# A Minibinder for the Mannitol Operon Repressor

The target is the bacterial mannitol operon repressor. Its binding site is a largely hydrophobic surface formed by helices, adjoining loops and the end of the chain.

Target sequence: MTEVINESYIIERLDNAPSMRGFFIIAVDILNESIDGLIQRIFQKDNFAVQSVIGPLLQDSGPLGDLSVRLKLLFGLGVLPNKTYHDIEGIIQIRNALNSAMEDVQFTDPQIITPINKLNLITRMGMMQLEILPLNDDTDLIFYQMQVDRQKQMIRSGLSLAIVDICSELQKESPF

Starting binder, 71 residues: DDEEVKRRKARLRERLKELHDPDIMRLVIEIAKIFIKLLKEAYDKTGDEDVKMLIMLSQVIVDVLEEKLAA

Modelled complex:
Amino acid sequence: MTEVINESYIIERLDNAPSMRGFFIIAVDILNESIDGLIQRIFQKDNFAVQSVIGPLLQDSGPLGDLSVRLKLLFGLGVLPNKTYHDIEGIIQIRNALNSAMEDVQFTDPQIITPINKLNLITRMGMMQLEILPLNDDTDLIFYQMQVDRQKQMIRSGLSLAIVDICSELQKESPF
Amino acid sequence: DDEEVKRRKARLRERLKELHDPDIMRLVIEIAKIFIKLLKEAYDKTGDEDVKMLIMLSQVIVDVLEEKLAA
């Protein structure tokens, strides 16, 4: 599978996610595809002798089969800028947290919002600090839900653009 | 191409300056050693100069990071 990942492919997949959990699963899948392509380019993909070494390493059961390991390798080799590495790692950790969380973890839960607010690319886009008005006896529930829905849409839109930017940056890298 | 090799090694050493996490350093060393072993086998069979370049660059990674961990 050697297809180039492009912006419309990324946006379409992320827009089709039915939930925040699904969104992060898809986001990590897209990043994994982009990371795999970068590794192939770093190690001179057109060289059969090199590919015969790399292919087995990248299989699911190989030492580079895990995305987290691949990411650490690329960071350790100095291929990834610090902010990009930490954003990808943060996205992976959010996906892992959502997969481990009890059913129906809400978007407003601090264990979801706090790591999102720490992502460097999201912070730079000005989409920031989620501020949900406190729910109390005087809160208009319709207004509260509208605020939450708007924040969800802003986050999904910002993360989609961030992932496009990360993937574009990874495609430009030709290290060594 | 001795100058190209020197430039790639120098660039790699500069990039490795930013790596300080000892757990990541140990992981990278472990992977680099596996990679070097397999690349040497491939070089013995093919004589491929690109394989030789990757061996040299991977050895720089091991040397630099092992020195950093020992300090």

The binder's second helix lies across target Phe43, Val53, Ile54, Leu57, Leu64 and Leu73. The following loop meets target Asn47 and Ala49, while the first helix approaches the target's last residue, Phe176. All structures and binding outcomes here are computed, not measured.

## The second helix and its surroundings

The first mutant changes binder leucine 39 to phenylalanine. Carrying this change, the binder is improved in predicted binding over the start. Leu39, on the second helix, contacts only target Val53, whereas Phe39 also reaches Val50 and Ile54. The larger ring probably covers this hydrophobic patch more completely. This mutant becomes the running best.

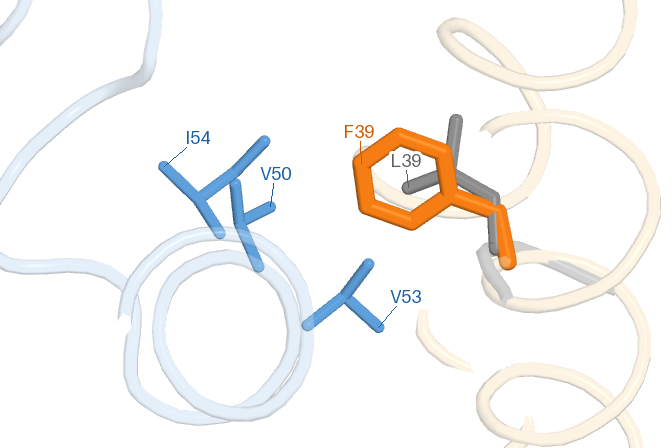
Binder leucine 39 (gray) to phenylalanine (orange), with target Val50, Val53 and Ile54 in blue. Each close-up shows one of several predicted models, with close polar atoms joined by dashes; the discussion ignores those that don't recur across predictions.

Predicted binding after changing binder phenylalanine 39 to valine and aspartate 48 to phenylalanine is much weaker. The mutant cannot be placed reliably, so its contacts are unknown. Valine has less reach than the ring it replaces, and phenylalanine cannot reproduce the hydrogen bond from Asp48 to target Asn47. Either loss could matter, and neither change is kept.

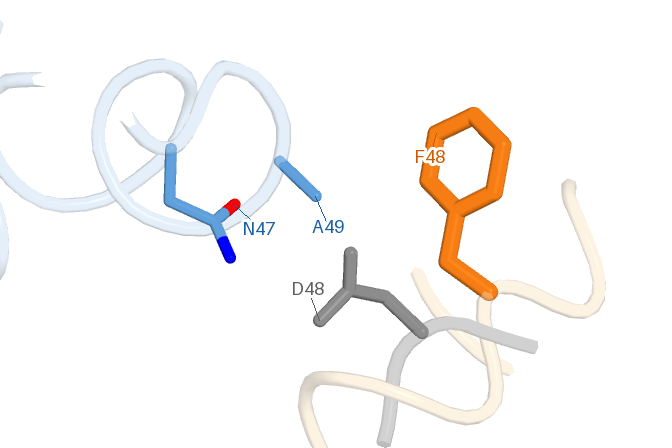
Binder aspartate 48 to phenylalanine, laid onto the earlier design's pose beside target Asn47 and Ala49.

Relative to the running best, changing binder aspartate 48 to threonine greatly weakens the modelled association. This loop residue still touches target Ala49 but loses its hydrogen bond to Asn47, and contacts elsewhere with target Gln44, Leu57 and Leu73 lapse. In this version of the binder, aspartate may help position the loop and its flanking helices. Asp48 stays.

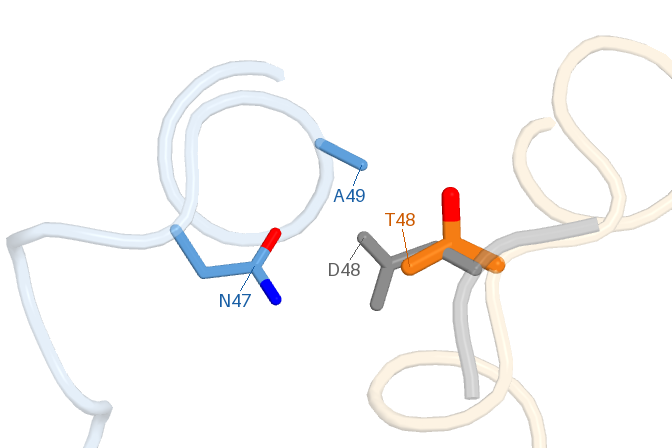
Binder aspartate 48 to threonine, with target Asn47 and Ala49.

With phenylalanine 35 changed to leucine and aspartate 48 to asparagine, the binder is predicted to be severely impaired against the running best. Asn48 preserves the hydrogen bond to target Asn47. Phe35, however, spans target Phe43, Ile54, Leu57 and Leu64, and Leu35 retains only Phe43. Lost packing is a plausible cause, although the removal of charge at position 48 may contribute. Both changes are dropped.

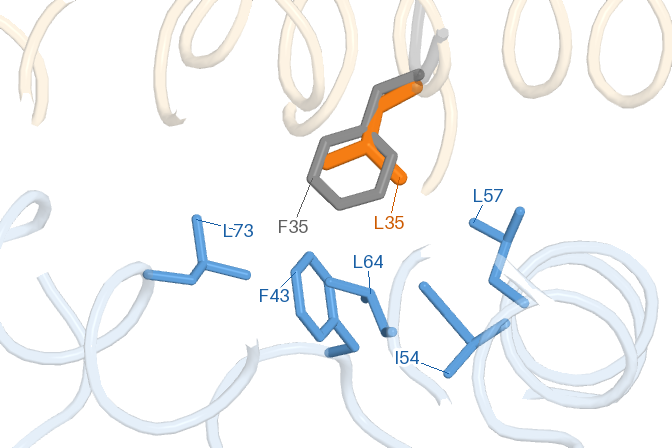
Binder phenylalanine 35 to leucine, with target Phe43, Ile54, Leu57, Leu64 and Leu73.

Computed binding after changing binder arginine 11 to methionine and phenylalanine 39 to leucine is much weaker. No dependable complex emerges, and the pair is discarded. Returning to Leu39 undoes the earlier gain, while Arg11, on the first helix, only grazes target Pro175 and Phe176 in the running best. Its positive charge may suit the target's terminal carboxylate, but its effect is not isolated.

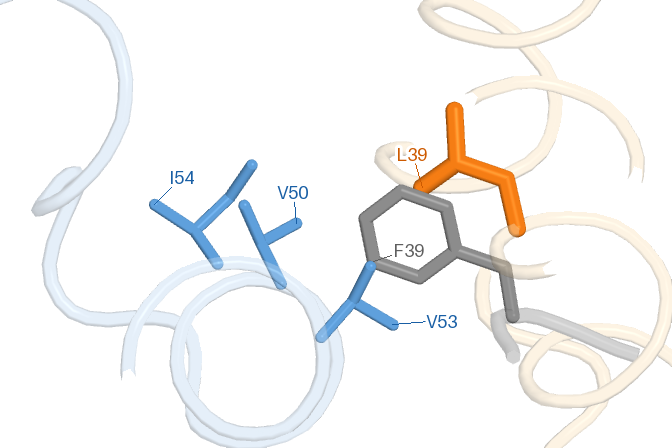
Binder phenylalanine 39 to leucine, with target Val50, Val53 and Ile54.

## The third helix and the central face

Compared with the running best, changing binder leucine 27 to aspartate and isoleucine 61 to alanine sharply weakens the predicted association. Leu27 rests against target Lys72, and Ile61 against target Leu77; the mutant's placement is uncertain. Both changes remove nonpolar surface, which any attraction between aspartate and lysine apparently fails to offset. Neither is retained.

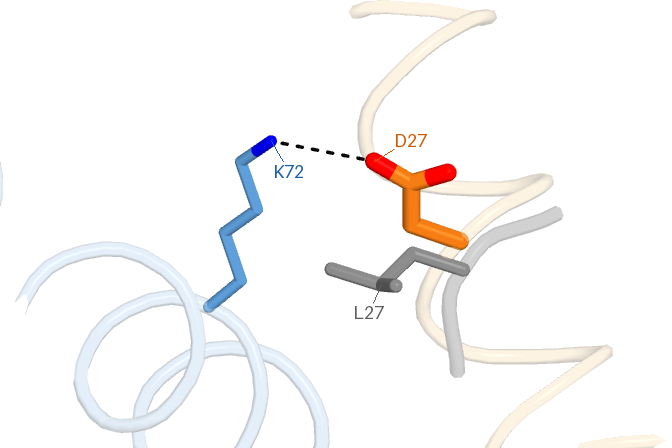
Binder leucine 27 to aspartate, with target Lys72.

Carrying the changes leucine 57 to lysine and isoleucine 61 to valine, the binder is greatly improved in predicted binding over the running best. Binder Leu57 scarcely reaches target Phe176, but Lys57 lies against it and hydrogen bonds to its backbone. Lysine plausibly suits this chain end because it offers both a nonpolar stem and a positive tip.

The smaller Val61 maintains contact with target Leu77. Elsewhere, binder Leu16 and Glu18 gain contacts with target Gly76 and Asn82 respectively, and binder Leu19 shifts from target Gly76 to Phe75. The credit belongs to the pair, and both changes join Phe39 in the running best.

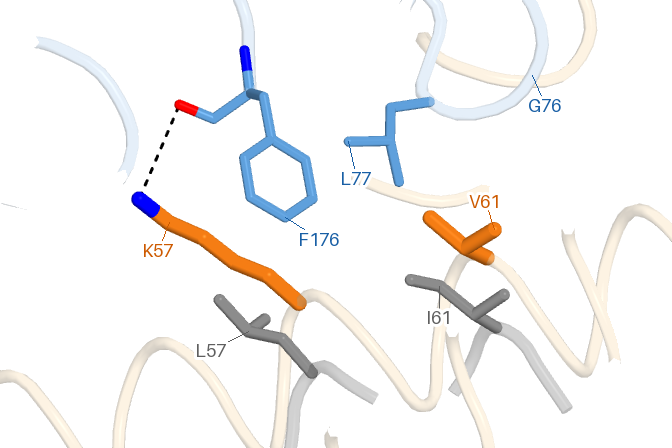
Binder leucine 57 to lysine and isoleucine 61 to valine, with target Gly76, Leu77 and Phe176.

Binding after changing binder phenylalanine 35 to asparagine and lysine 57 to arginine is expected to be much weaker. The mutant has no trustworthy bound arrangement. Small, polar asparagine seems a poor match for the hydrophobic cluster around Phe35, which now includes target Leu73. Arginine conserves charge but may fit differently against target Phe176. Both changes are set aside.

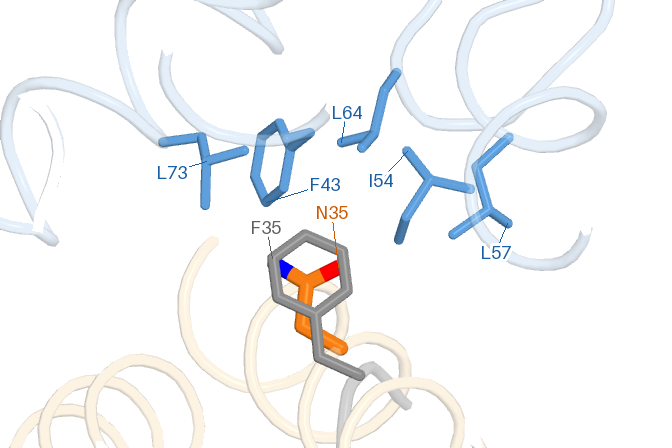
Binder phenylalanine 35 to asparagine, with target Phe43, Ile54, Leu57, Leu64 and Leu73.

## Along the length of the second helix

Relative to the running best, changing binder alanine 42 to glutamine leaves the modelled association about the same. Alanine only brushes the target, whereas glutamine contacts target Ala49 and Val53 and hydrogen bonds to Ser52 and the Ala49 backbone. These bonds may merely repay the cost of ordering the side chain and displacing its water. Ala42 stays.

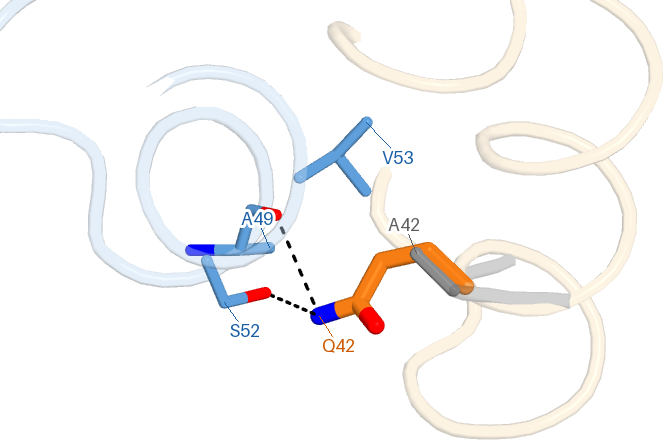
Binder alanine 42 to glutamine, with target Ala49, Ser52 and Val53.

With isoleucine 31 changed to methionine and leucine 38 to glutamate, the binder is essentially unchanged in predicted binding. Met31 keeps target Leu64 and trades Leu73 for Pro63. Glu38 keeps target Val53 but gives up target Leu57, which binder Ile34 picks up, perhaps in compensation. Binder Asp50 also loses its hydrogen bond to target Asn47. The running best stands.

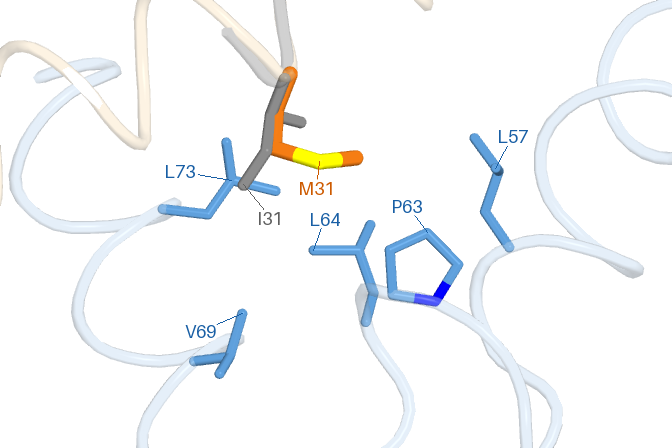
Binder isoleucine 31 to methionine, with target Leu57, Pro63, Leu64, Val69 and Leu73.

Computed binding after changing binder leucine 38 to lysine is about the same. Again the new residue holds target Val53 while binder Ile34 takes over target Leu57. Tolerance of either charge suggests a position at the rim, where a side chain's stem can pack while its tip stays in water. Leu38 is retained.

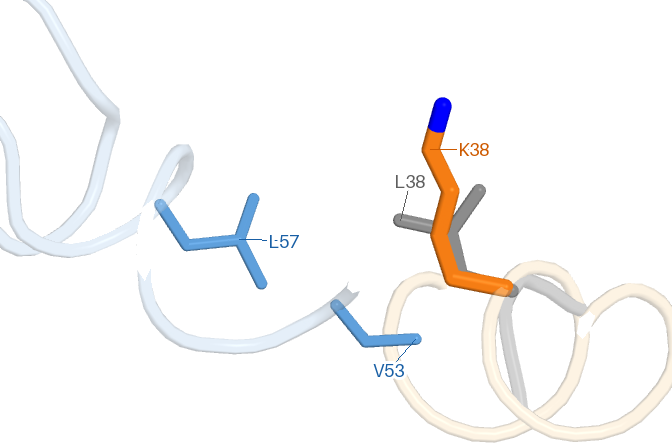
Binder leucine 38 to lysine, with target Val53 and Leu57.

Against the running best, changing binder isoleucine 24 to leucine does not appreciably alter the predicted association. Leucine preserves contacts with target Lys72 and Tyr85 and adds Phe75. The two isomers probably bury similar amounts of surface, and Ile24 stays.

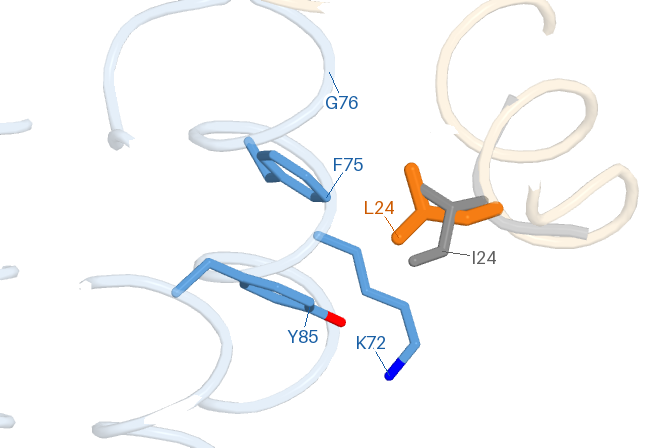
Binder isoleucine 24 to leucine, with target Lys72, Phe75, Gly76 and Tyr85.

## The loops and neighboring helical turns

Carrying the changes aspartate 48 to tyrosine and leucine 54 to isoleucine, the binder roughly matches the running best in modelled binding. Tyr48 still touches target Ala49, while binder Ile54 keeps target Phe43 and Val50 but loses Phe176. In the present running best, Asp48 already lacks its hydrogen bond to target Asn47, which may explain why it can now be replaced. Neither change is adopted.

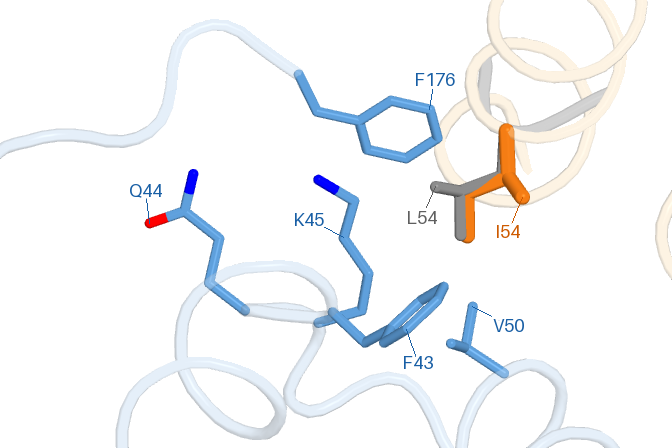
Binder leucine 54 to isoleucine, with target Phe43, Gln44, Lys45, Val50 and Phe176.

Predicted binding after changing binder glutamate 18 to tyrosine is about the same. Both residues contact target Asn82 from a loop, suggesting that this contact requires neither a charge nor a ring. Binder Leu54 loses touch with target Phe176 at no evident cost. Glu18 remains.

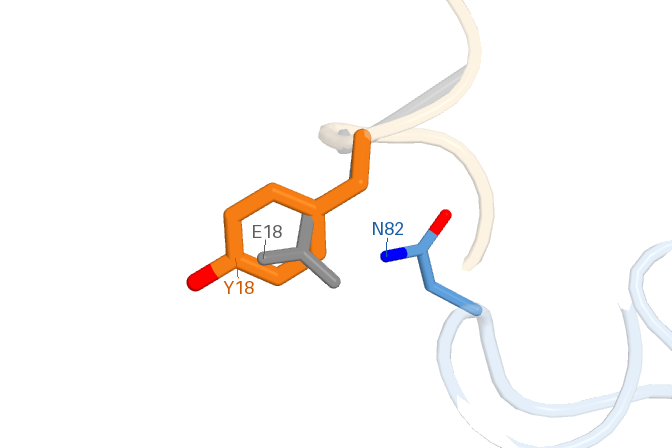
Binder glutamate 18 to tyrosine, with target Asn82.

Relative to the running best, changing binder phenylalanine 39 to tryptophan and valine 51 to isoleucine makes little difference to the computed association. Trp39 keeps target Val50 and Ile54 and exchanges Val53 for Phe43; Ile51 keeps target Ala49 and Val50. Binder Phe35, Leu38 and Thr46 each lose some contact, so the added bulk seems to redistribute the packing. The pair is not carried forward.

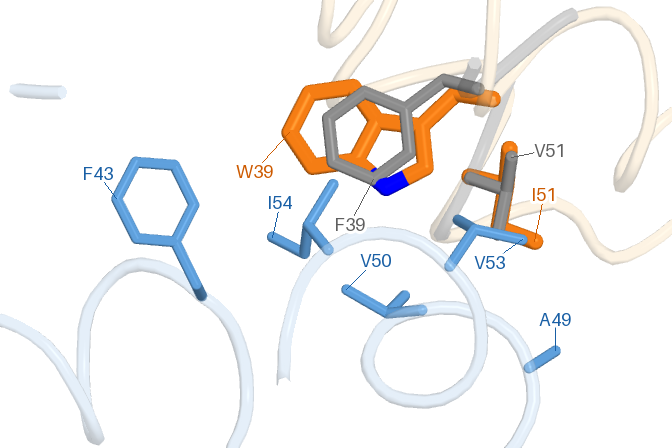
Binder phenylalanine 39 to tryptophan and valine 51 to isoleucine, with target Phe43, Ala49, Val50, Val53 and Ile54.

With threonine 46 changed to tryptophan, the binder is expected to bind about as well as the running best. Tryptophan extends the contact from target Ala49 to Ser52. At this end of the second helix, such small partners may bury little of the ring. Thr46 stays.

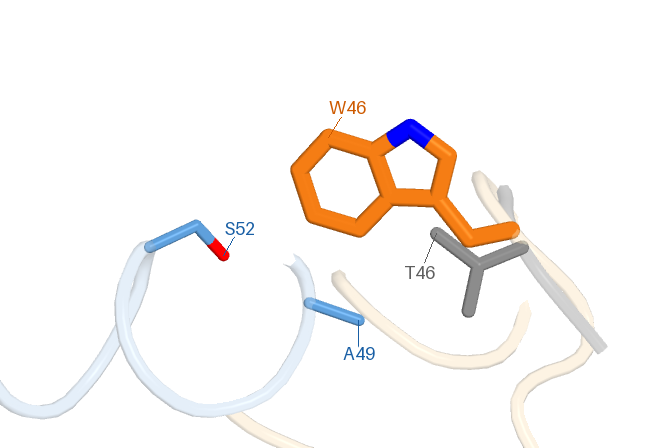
Binder threonine 46 to tryptophan, with target Ala49 and Ser52.

Modelled binding after changing binder isoleucine 31 to valine and phenylalanine 39 to tryptophan is about the same. Val31 still reaches target Leu64 and Leu73. Trp39 again meets target Phe43, Val50 and Ile54, now with a hydrogen bond to the Val50 backbone. Contacts lost by binder Phe35, Leu38 and Leu54 may offset that bond, and the running best stands.

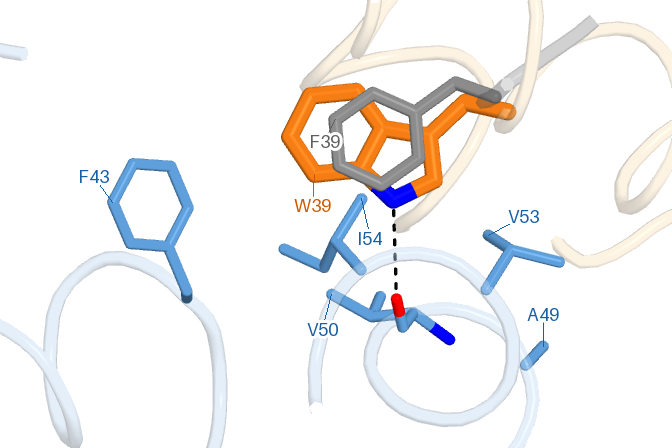
Binder phenylalanine 39 to tryptophan, with target Phe43, Ala49, Val50, Val53 and Ile54.

Compared with the running best, changing binder leucine 16 to tyrosine and valine 28 to isoleucine greatly weakens the predicted association. Both original residues lie against target Gly76. Tyr16 instead hydrogen bonds to its backbone and touches Gly78, while Ile28 keeps target Gly76 but loses Leu73. The first helix gains contacts at the target's chain end, but others with target Lys72, Phe75 and Asn82 disappear. The larger side chains may crowd a close fit, and neither is kept.

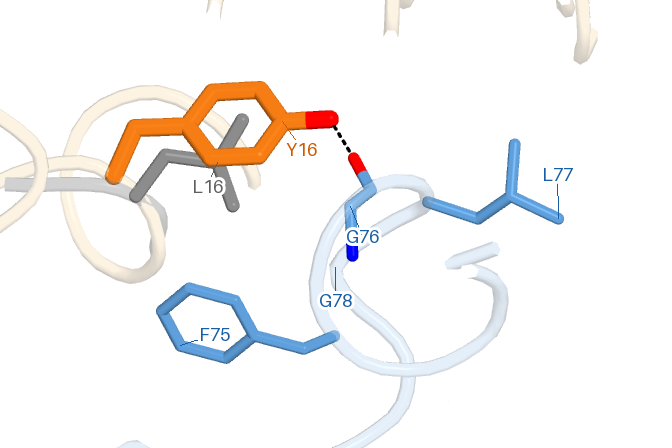
Binder leucine 16 to tyrosine, with target Phe75, Gly76, Leu77 and Gly78.

## The whole interface

The best design overall carries leucine 39 to phenylalanine, leucine 57 to lysine and isoleucine 61 to valine. Its interface is modelled with confidence, and its predicted binding is far stronger than that of the start.

Final sequence: DDEEVKRRKARLRERLKELHDPDIMRLVIEIAKIFIKLFKEAYDKTGDEDVKMLIMKSQVVVDVLEEKLAA

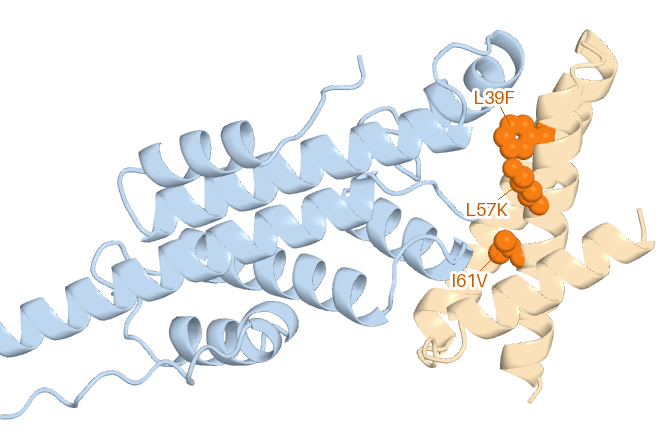
The final complex, with the target pale blue, the binder pale orange and side chains that differ from the start as orange spheres.

The predictions favor aromatic residues in the middle of the binder's second helix: phenylalanine at 35 against target Phe43, Ile54, Leu57, Leu64 and Leu73, and phenylalanine or tryptophan at 39 against target Val50 and Ile54. On the third helix, they favor Lys57 at target Phe176 together with Val61 at target Leu77. Moderately sized hydrophobic residues suit binder positions 24 and 31, while positions 18, 38, 42 and 46 accept quite different side chains without predicted gain.

The predictions argue against shrinking binder positions 35 and 39, stripping nonpolar surface from 27 and 61 together, or enlarging 16 and 28 together, although most of this evidence comes from paired changes. They also favor keeping binder Asp48 in designs where it hydrogen bonds to target Asn47.